# A nanobody against a DUF1905 domain-containing protein

Target, the DUF1905 domain-containing protein of Paucilactobacillus nenjiangensis: MESKHFTYDTKIQQSEIGKGGAFVIFPFNIKAMFDKGRVKVNAKFDGVSYSGSVVNMGLKDNDGNVCYILGITKAIRKEIQKEIGDNVNVEVDVIP

Starting nanobody, numbered sequentially along its chain: QVQLVESGGGLVQPGGSLRLSCAASGFTFSKYNMGWFRQDPGKEREFVAALIVYGDTKAYADSVKGRFTISRDNAKNTLYLQMNNPKPEDTAVYYCARGRRSLYIYSVAEIAYWGQGTQVTVSS

Predicted complex (target, then binder):
């Protein structure tokens, strides 16, 4: 595995944990790749930069595997003119 | 019995377009992650594109990003790969793949079922 850079398109989903919060999935296994349960990242949402973390917040796939997430702030959603339910291009660079 | 049958391959000119189809049966199509891989003779199969159910997520190999589009029609149980602006290096046998139920469908090791393949040849 050579990649610390990831690019994908995914739907912005509503967070049930925070008020008005939103997230995208991170469809890569950071535990397998980095031996960590969370990683710091530099991300871009439709080209708009964001620094944050890919984290486990309890979401699971159909086999019970952790589905990691990355938050997408209200400020960023406003800048890219997208809402929960819209697709967004995500670029992620993992910070060691 | 899970079956994946590719079609739509053939000869295409650089800069043209071609759409591959994969007819699926034997499983609940909308519940599984699916993808396209390709293979040159004598080489390992390589990832091209994946469609992941969670978040309606579409991921692409860097070599095809911006040119190829993966999609599906759940009513027809069919997976598609739209190949725009193909290049000679895209010449390969293309395989439809169904992953296990896992989220992670980016390597051959994660693939449970394969189609028989369809040849795409991009003229030089």
């Amino acid at each position: 595995m050579e990649s610390k850079h990831f690019t994908y398109d995914t739907k912005i989903q509503q967070s049930e944990i925070g008020k008005g919060g939103a997230f995208v999935i991170f469809p890569f296994n950071i535990k397998a790749m980095f031996d960590k349960g969370r990683v710091k990242v530099n991300a871009k949402f439709d080209g708009v930069s964001y620094s944050g973390s890919v984290v486990n917040m309890g979401l699971k796939d159909n086999d019970g595997n952790v589905c990691y997430i990355l938050g997408i702030t209200k400020a960023i959603r406003k800048e890219i003119q997208k809402e929960i339910g819209d697709n967004v291009n995500v670029e992620v660079d993992v910070i060691p | 019995q899970v079956q994946l049958v590719e079609s739509g391959g053939g000869l295409v000119q650089p800069g043209g377009s071609l759409r591959l189809s994969c007819a699926a049966s034997g499983f609940t199509f909308s519940k599984y992650n699916m993808g396209w891989f390709r293979q040159d003779p004598g080489k390992e199969r390589e990832f091209v594109a994946a469609l992941i159910v969670y978040g309606d997520t579409k991921a692409y190999a860097d070599s095809v990003k911006g040119r190829f589009t993966i999609s599906r029609d759940n009513a027809k149980n069919t997976l598609y790969l739209q190949m725009n602006n193909p290049k000679p290096e895209d010449t390969a046998v293309y395989y439809c793949a169904r992953g296990r139920r896992s989220l992670y469908i980016y390597s051959v090791a994660e693939i449970a079922y394969w189609g028989q393949g369809t040849q795409v040849t991009v003229s030089s």

All structures and binding changes here were predicted computationally, not measured.

## The CDR2 and CDR3 contacts

Design 1 combined G55R, S102I and Y106N. The backbone of G55 had hydrogen-bonded to target T10 and K11, and that of S102 to target D63, while Y106 lay against target P27 and F28. The edits yielded a binder predicted to grip the target far less firmly than the starting nanobody, which served as the first reference. No reliable binding pose emerged, so the loss could not be traced to one edit.

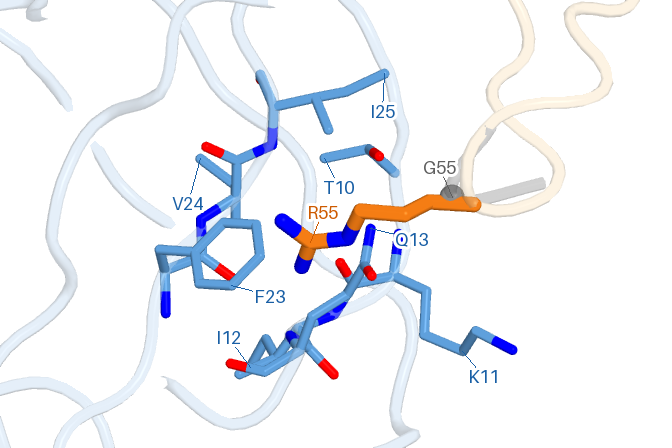
G55R laid onto the earlier design's pose, with the old residue in gray, the new side chain in orange and target residues, including T10, K11, Q13 and I25, in blue. The close-ups each come from a single predicted structure, whose polar contacts are dashed; only those that persist from model to model count as bonds in the text.

Design 2 made I52L and D56T in CDR2, where I52 rested on target P27 and D56 only grazed target D9, T10 and N87. In the model, the pair appeared highly detrimental to binding. The binder could not be placed with confidence, leaving open whether the altered branching or the lost charge mattered.

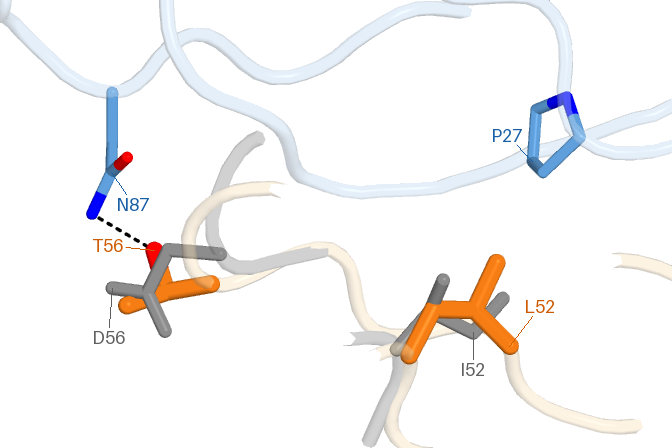
D56T and I52L, with target P27 and N87.

Design 3 changed the lightly engaged aspartate alone, as D56L. With this edit, the complex was expected to form far less readily. There was no dependable pose to inspect, but the result suggested that D56 mattered more than its sparse contacts implied.

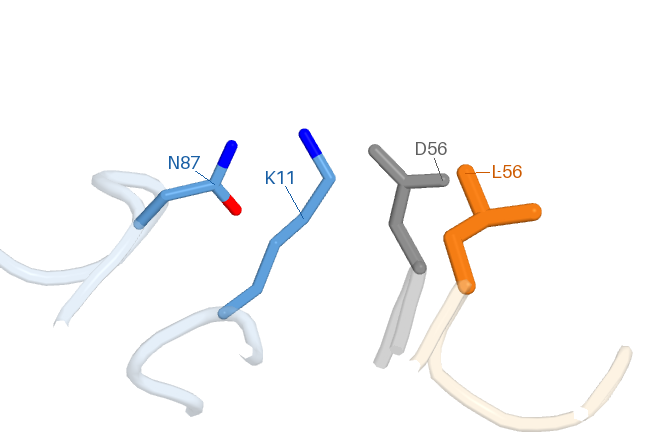
D56L, with target K11 and N87.

Design 4 made L103T in CDR3. The leucine had touched target P27, D61 and C67, with a backbone hydrogen bond to D61. Predicted binding was enhanced in this mutant, and it became the reference. T103 kept the bond and the contacts with target D61 and C67. Binder I105 gained a backbone pairing with target P27, Y104 reached target Y68, and framework K65 bonded to target T7, although S102 lost its bond to target D63 and Y106 left target F28. A smaller, partly polar side chain may have suited the neighboring acid and let the loop settle differently.

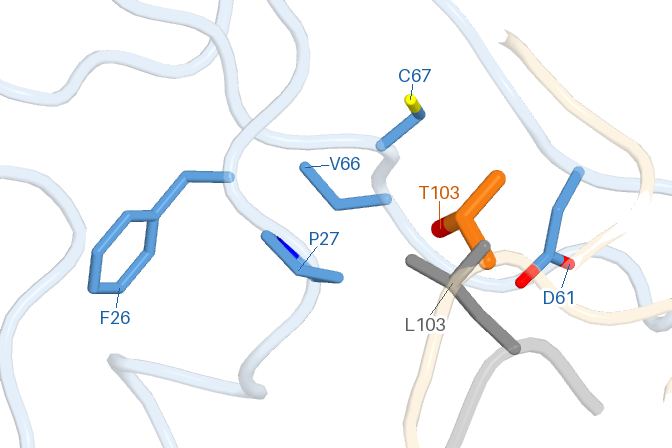
L103T, with target F26, P27, D61, V66 and C67.

## Around target K11, I25 and P27

Design 5 paired Y54T with G55D. Y54 had covered target I25, L59 and C67, and G55 made its backbone bonds to target T10 and K11. This variant was predicted to be a much weaker binder than the reference. T54 only brushed target N62, while D55 traded the backbone bonds for a hydrogen bond to target Q13 and contact with I25. The pair probably shifted CDR2 away from the target strand.

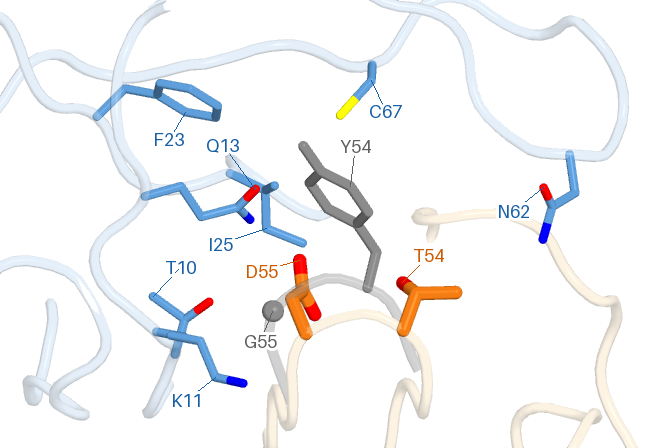
G55D and Y54T, with target residues including T10, K11, Q13, I25 and N62.

Design 6 made D56L on the L103T background, where D56 lay against target K11. Predicted affinity went down sharply. L56 still touched K11, but binder K65 lost its hydrogen bond to target T7. Leucine can pack along a lysine but cannot complement its positive charge, which may be why it replaced aspartate poorly.

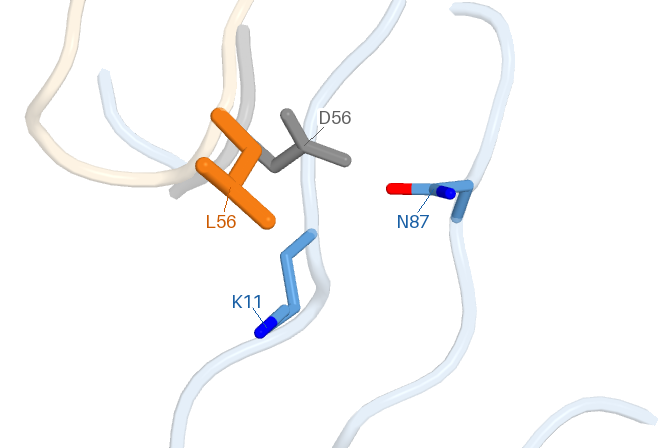
D56L beside target K11 and N87.

Design 7 combined Y54L, S102P and Y104F. Y54 had sat on target I25, L59 and C67, and S102 skimmed target D61 and D63. Y104 contacted target F28, N29, N65 and Y68 and hydrogen-bonded to the V66 backbone. The resulting binder was modelled as gripping less firmly than the reference. L54 lost target L59, P102 pressed against target D61 and D63, and F104 kept broad ring contacts without the hydrogen bond. Despite added packing by I52 and Y106, binder I105 lost its backbone pairing with target P27. Proline may have constrained the loop, though its effect was not isolated.

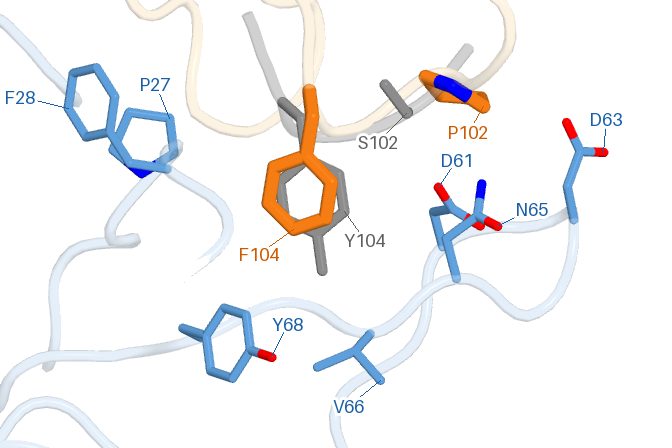
Y104F and S102P, with target residues including P27, F28, D61, D63 and V66.

Design 8 brought together G55R, R100W and R101Y. G55 had bonded to target T10 and K11, R100 hardly reached target D63, and R101 leaned on target N62. The set appeared severely detrimental to predicted binding, and no trustworthy pose was found. Sharing G55R with design 1 made that edit a suspect, but replacing two arginines near an acidic target loop could also have contributed.

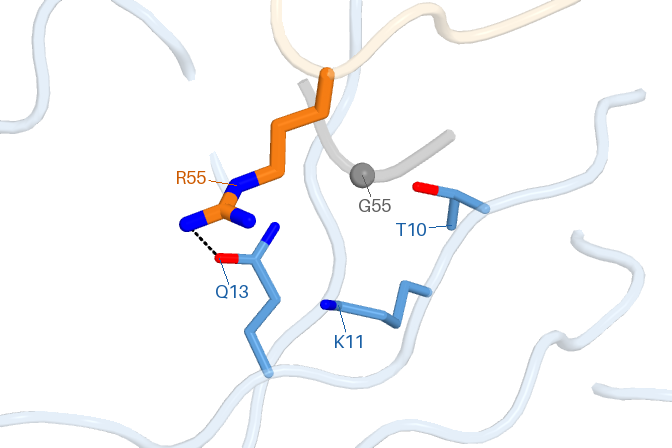
G55R, with target T10, K11 and Q13.

Design 9 made Y54R, K58Y and Y104Q. Y54 had occupied the patch around target I25, K58 paired backbones with target D9, and Y104 spanned target F28, N29, N65, V66 and Y68. After these edits, the complex was predicted to form less readily. R54 kept the patch and added a bond to the target K60 backbone, and Y58 kept the pairing. Q104, however, touched only target N29, and binder I105 lost hold of target P27 and F28. Removing the ring at 104 was a plausible, unproven cause.

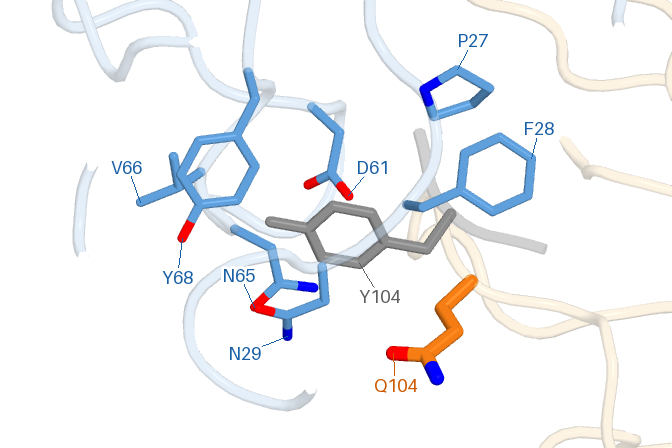
Y104Q, with target residues including F28, N29, N65, V66 and Y68.

Design 10 made Y54T alone, replacing the ring that lay across target I25, L59 and C67. The mutant showed enhanced binding in the prediction and became the reference. T54 touched only target I25, so the contacts did not explain the gain. The result did implicate G55D in the loss in design 5, since that edit was the only difference between the two designs.

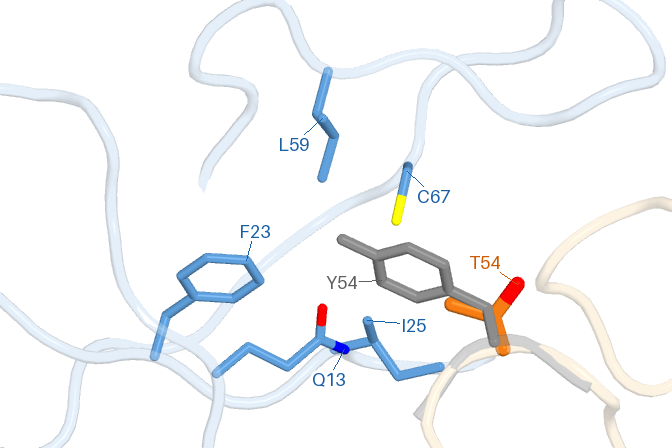
Y54T, with target Q13, F23, I25, L59 and C67.

Design 11 combined G55A, R101S and V108T. G55 had paired backbones with target K11, R101 rested against target N62, and V108 had no consistent partner. The variant was a stronger predicted binder than the reference, and all three edits were carried forward. A55 kept the pairing and added contact with target I25, S101 lay against target D63, and T108 remained unengaged. In the framework, Y60 paired backbones with target T7 and D62 met target H5. Binder R100 lost a salt bridge to target D63, and T103 and Y104 shed some packing. The methyl group beside I25 and the longer strand pairing may have outweighed those losses, but no single edit could be credited.

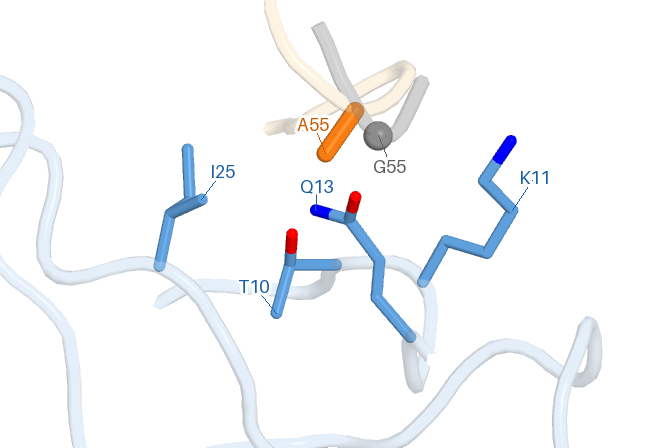
G55A, with target T10, K11, Q13 and I25.

## The target loops at P27 and D61

Design 12 made Y104F alone. The tyrosine had nestled among target P27, F28, N29 and Y68 and hydrogen-bonded to the V66 backbone. Predicted affinity stayed about the same, and the reference kept Y104. F104 retained the ring contacts without the bond, while binder S101 and S102 gained bonds to target N65 and D61, respectively. The hydroxyl seemed dispensable, perhaps because these bonds compensated.

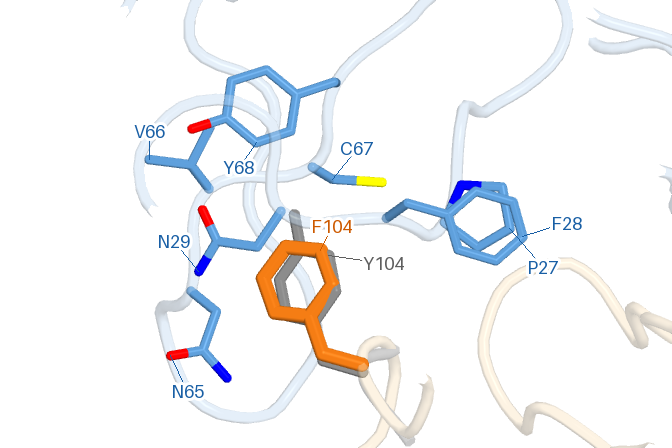
Y104F, with target residues including P27, F28, N29, V66 and Y68.

Design 13 made S102H, at a serine that bonded to target D63 through both backbone and side chain. It yielded a binder expected to grip less firmly than the reference. H102 kept both kinds of bond and packed against target D61 and D63, but T103 lost target P27 and Y104 lost target Y68. The larger side chain probably gained its contacts by displacing its neighbors.

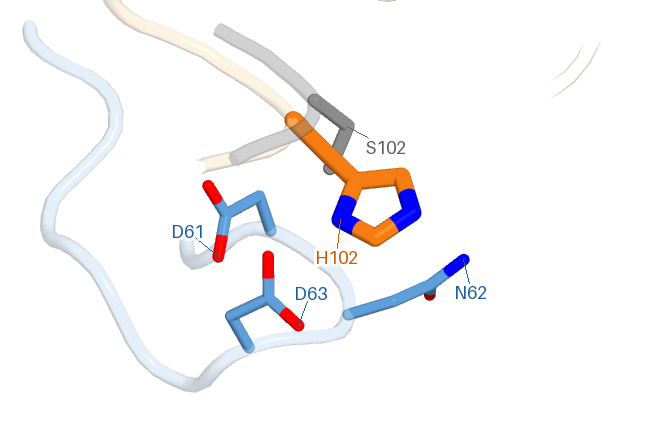
S102H, with target D61, N62 and D63.

Design 14 shortened two side chains with I52V and T103S. Both had touched target P27, and T103 also contacted and hydrogen-bonded to target D61. The pair appeared strongly detrimental to modelled binding. V52 still reached P27, but S103 made only glancing contact with target D61 and N65, and binder A55 came off target I25. The contacts suggested that threonine's methyl group helped seat position 103, though I52V could not be excluded.

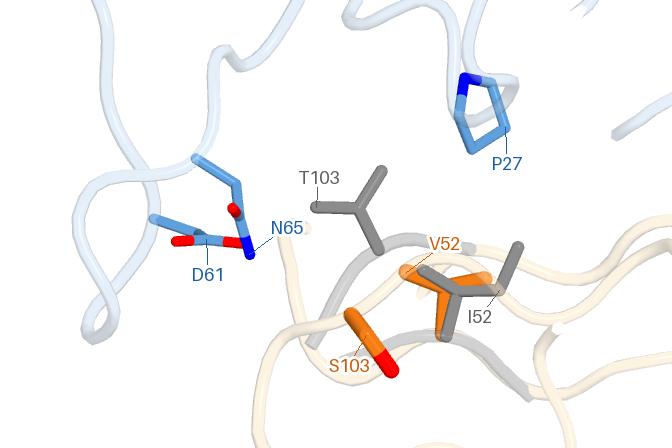
T103S and I52V, with the old binder laid onto the new pose beside target P27, D61 and N65.

## Target helix, strands and loops

Design 15 made N33S in CDR1 and S107L in CDR3, where neither residue had a lasting target contact. With both edits, the complex was predicted to form more readily, and this design became the reference. Binder S33 stayed unengaged, whereas L107 reached M33 in the target helix. Binder S101 also bonded to target N65, and Y104 regained contact with it. Leucine against methionine offered a likely hydrophobic gain, although an indirect effect of N33S remained possible.

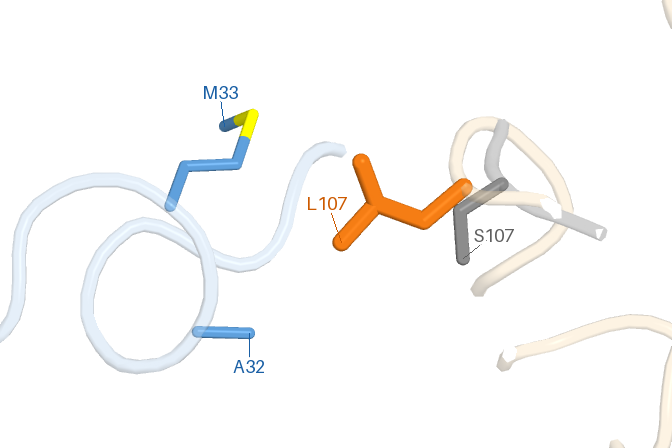
S107L, with target A32 and M33.

Design 16 made A55Y, at the alanine resting on target I25. Computed binding was roughly preserved in the mutant, and the reference kept A55. Y55 lay against target Q13 and I25 and paired backbones with K11, while binder D56 formed a salt bridge to that lysine. The added contacts brought no clear benefit, but a large ring evidently fitted. Charge therefore seemed a likelier problem than size in the earlier R55 and D55 designs.

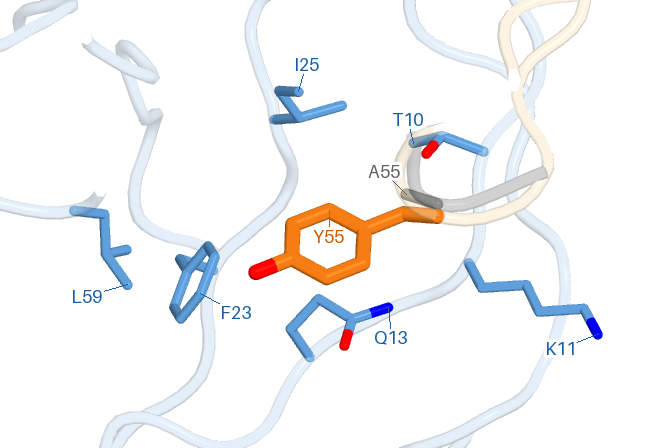
A55Y, with target residues including K11, Q13, F23 and I25.

Design 17 made K58S, where the lysine's backbone paired with target D9. The variant was a weaker binder than the reference in the prediction. S58 lost the pairing and merely grazed target Y8. Binder T57 let go of target T10 and T54 left target I25, although I52 and A55 found new contacts. Since tyrosine had kept the pairing in design 9, a larger side chain may support the strand's shape better than serine does.

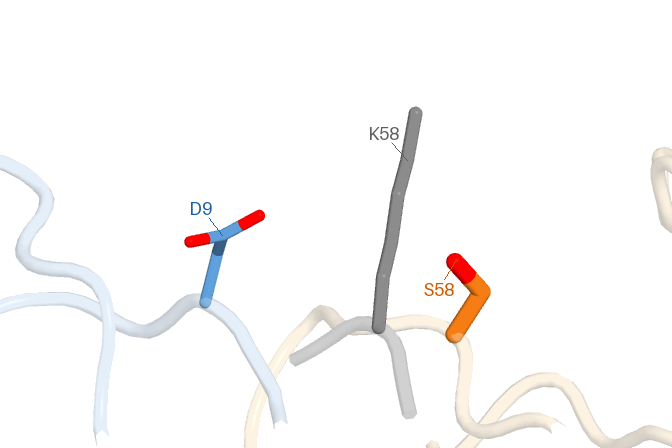
K58S, with target D9.

Design 18 combined I52N, S102L and Y104R. I52 had rested on target P27, S102 bonded to target D63, and Y104 contacted target P27, F28, N29, N65 and Y68 while bonding to V66. Predicted affinity fell steeply, and no credible pose remained. Removing a hydrophobic contact, a small hydrogen-bonding side chain and an aromatic ring together probably cost too much, but their shares could not be separated.

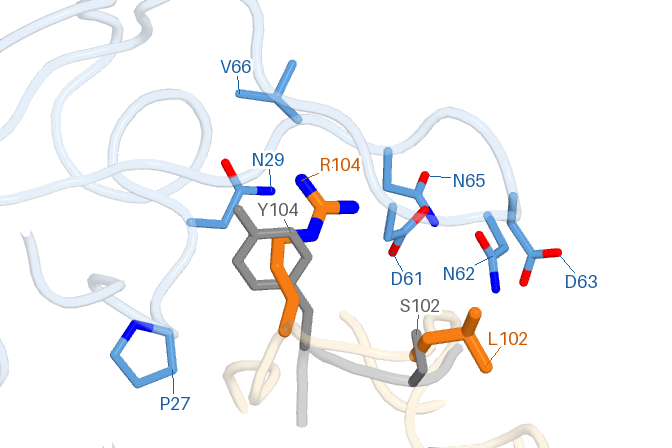
Y104R and S102L, with target residues including P27, N29, D61, D63 and V66.

## The whole interface

Design 15 was the best overall, with far better predicted binding than the start and a confidently modelled interface. It carried N33S, Y54T, G55A, R101S, L103T, S107L and V108T.

Final sequence: QVQLVESGGGLVQPGGSLRLSCAASGFTFSKYSMGWFRQDPGKEREFVAALIVTADTKAYADSVKGRFTISRDNAKNTLYLQMNNPKPEDTAVYYCARGRSSTYIYLTAEIAYWGQGTQVTVSS

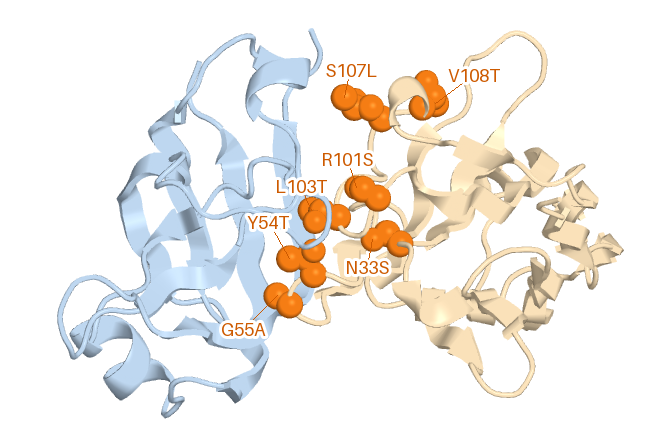
The final complex, with the target in pale blue, the binder in pale orange and side chains that differ from the start as orange spheres.

Along the target strand, the predictions favored backbone pairing of binder K58 and Y60 with target D9 and T7, supported by binder T57 on target Y8 and T10. Nearby, they favored threonine over tyrosine at binder position 54 and an uncharged residue at 55, both against target I25, with aspartate kept at 56. Binder I52 supplied hydrophobic contact with target P27. Every design that replaced it fared worse, though always with other edits present.

In CDR3, the predictions favored small hydroxyl-bearing residues facing target D61, D63 and N65, most clearly serine at 102 and threonine at 103. An aromatic ring at 104, either tyrosine or phenylalanine, bridged the two target loops, and binder Y106 and L107 extended hydrophobic contact to target M33.

The predictions argued against leucine at binder position 56, serine at 58 and a bulky residue at 102. With less certainty, because the edits came in combinations, they also argued against charge at 55, serine at 103 and loss of the ring at 104.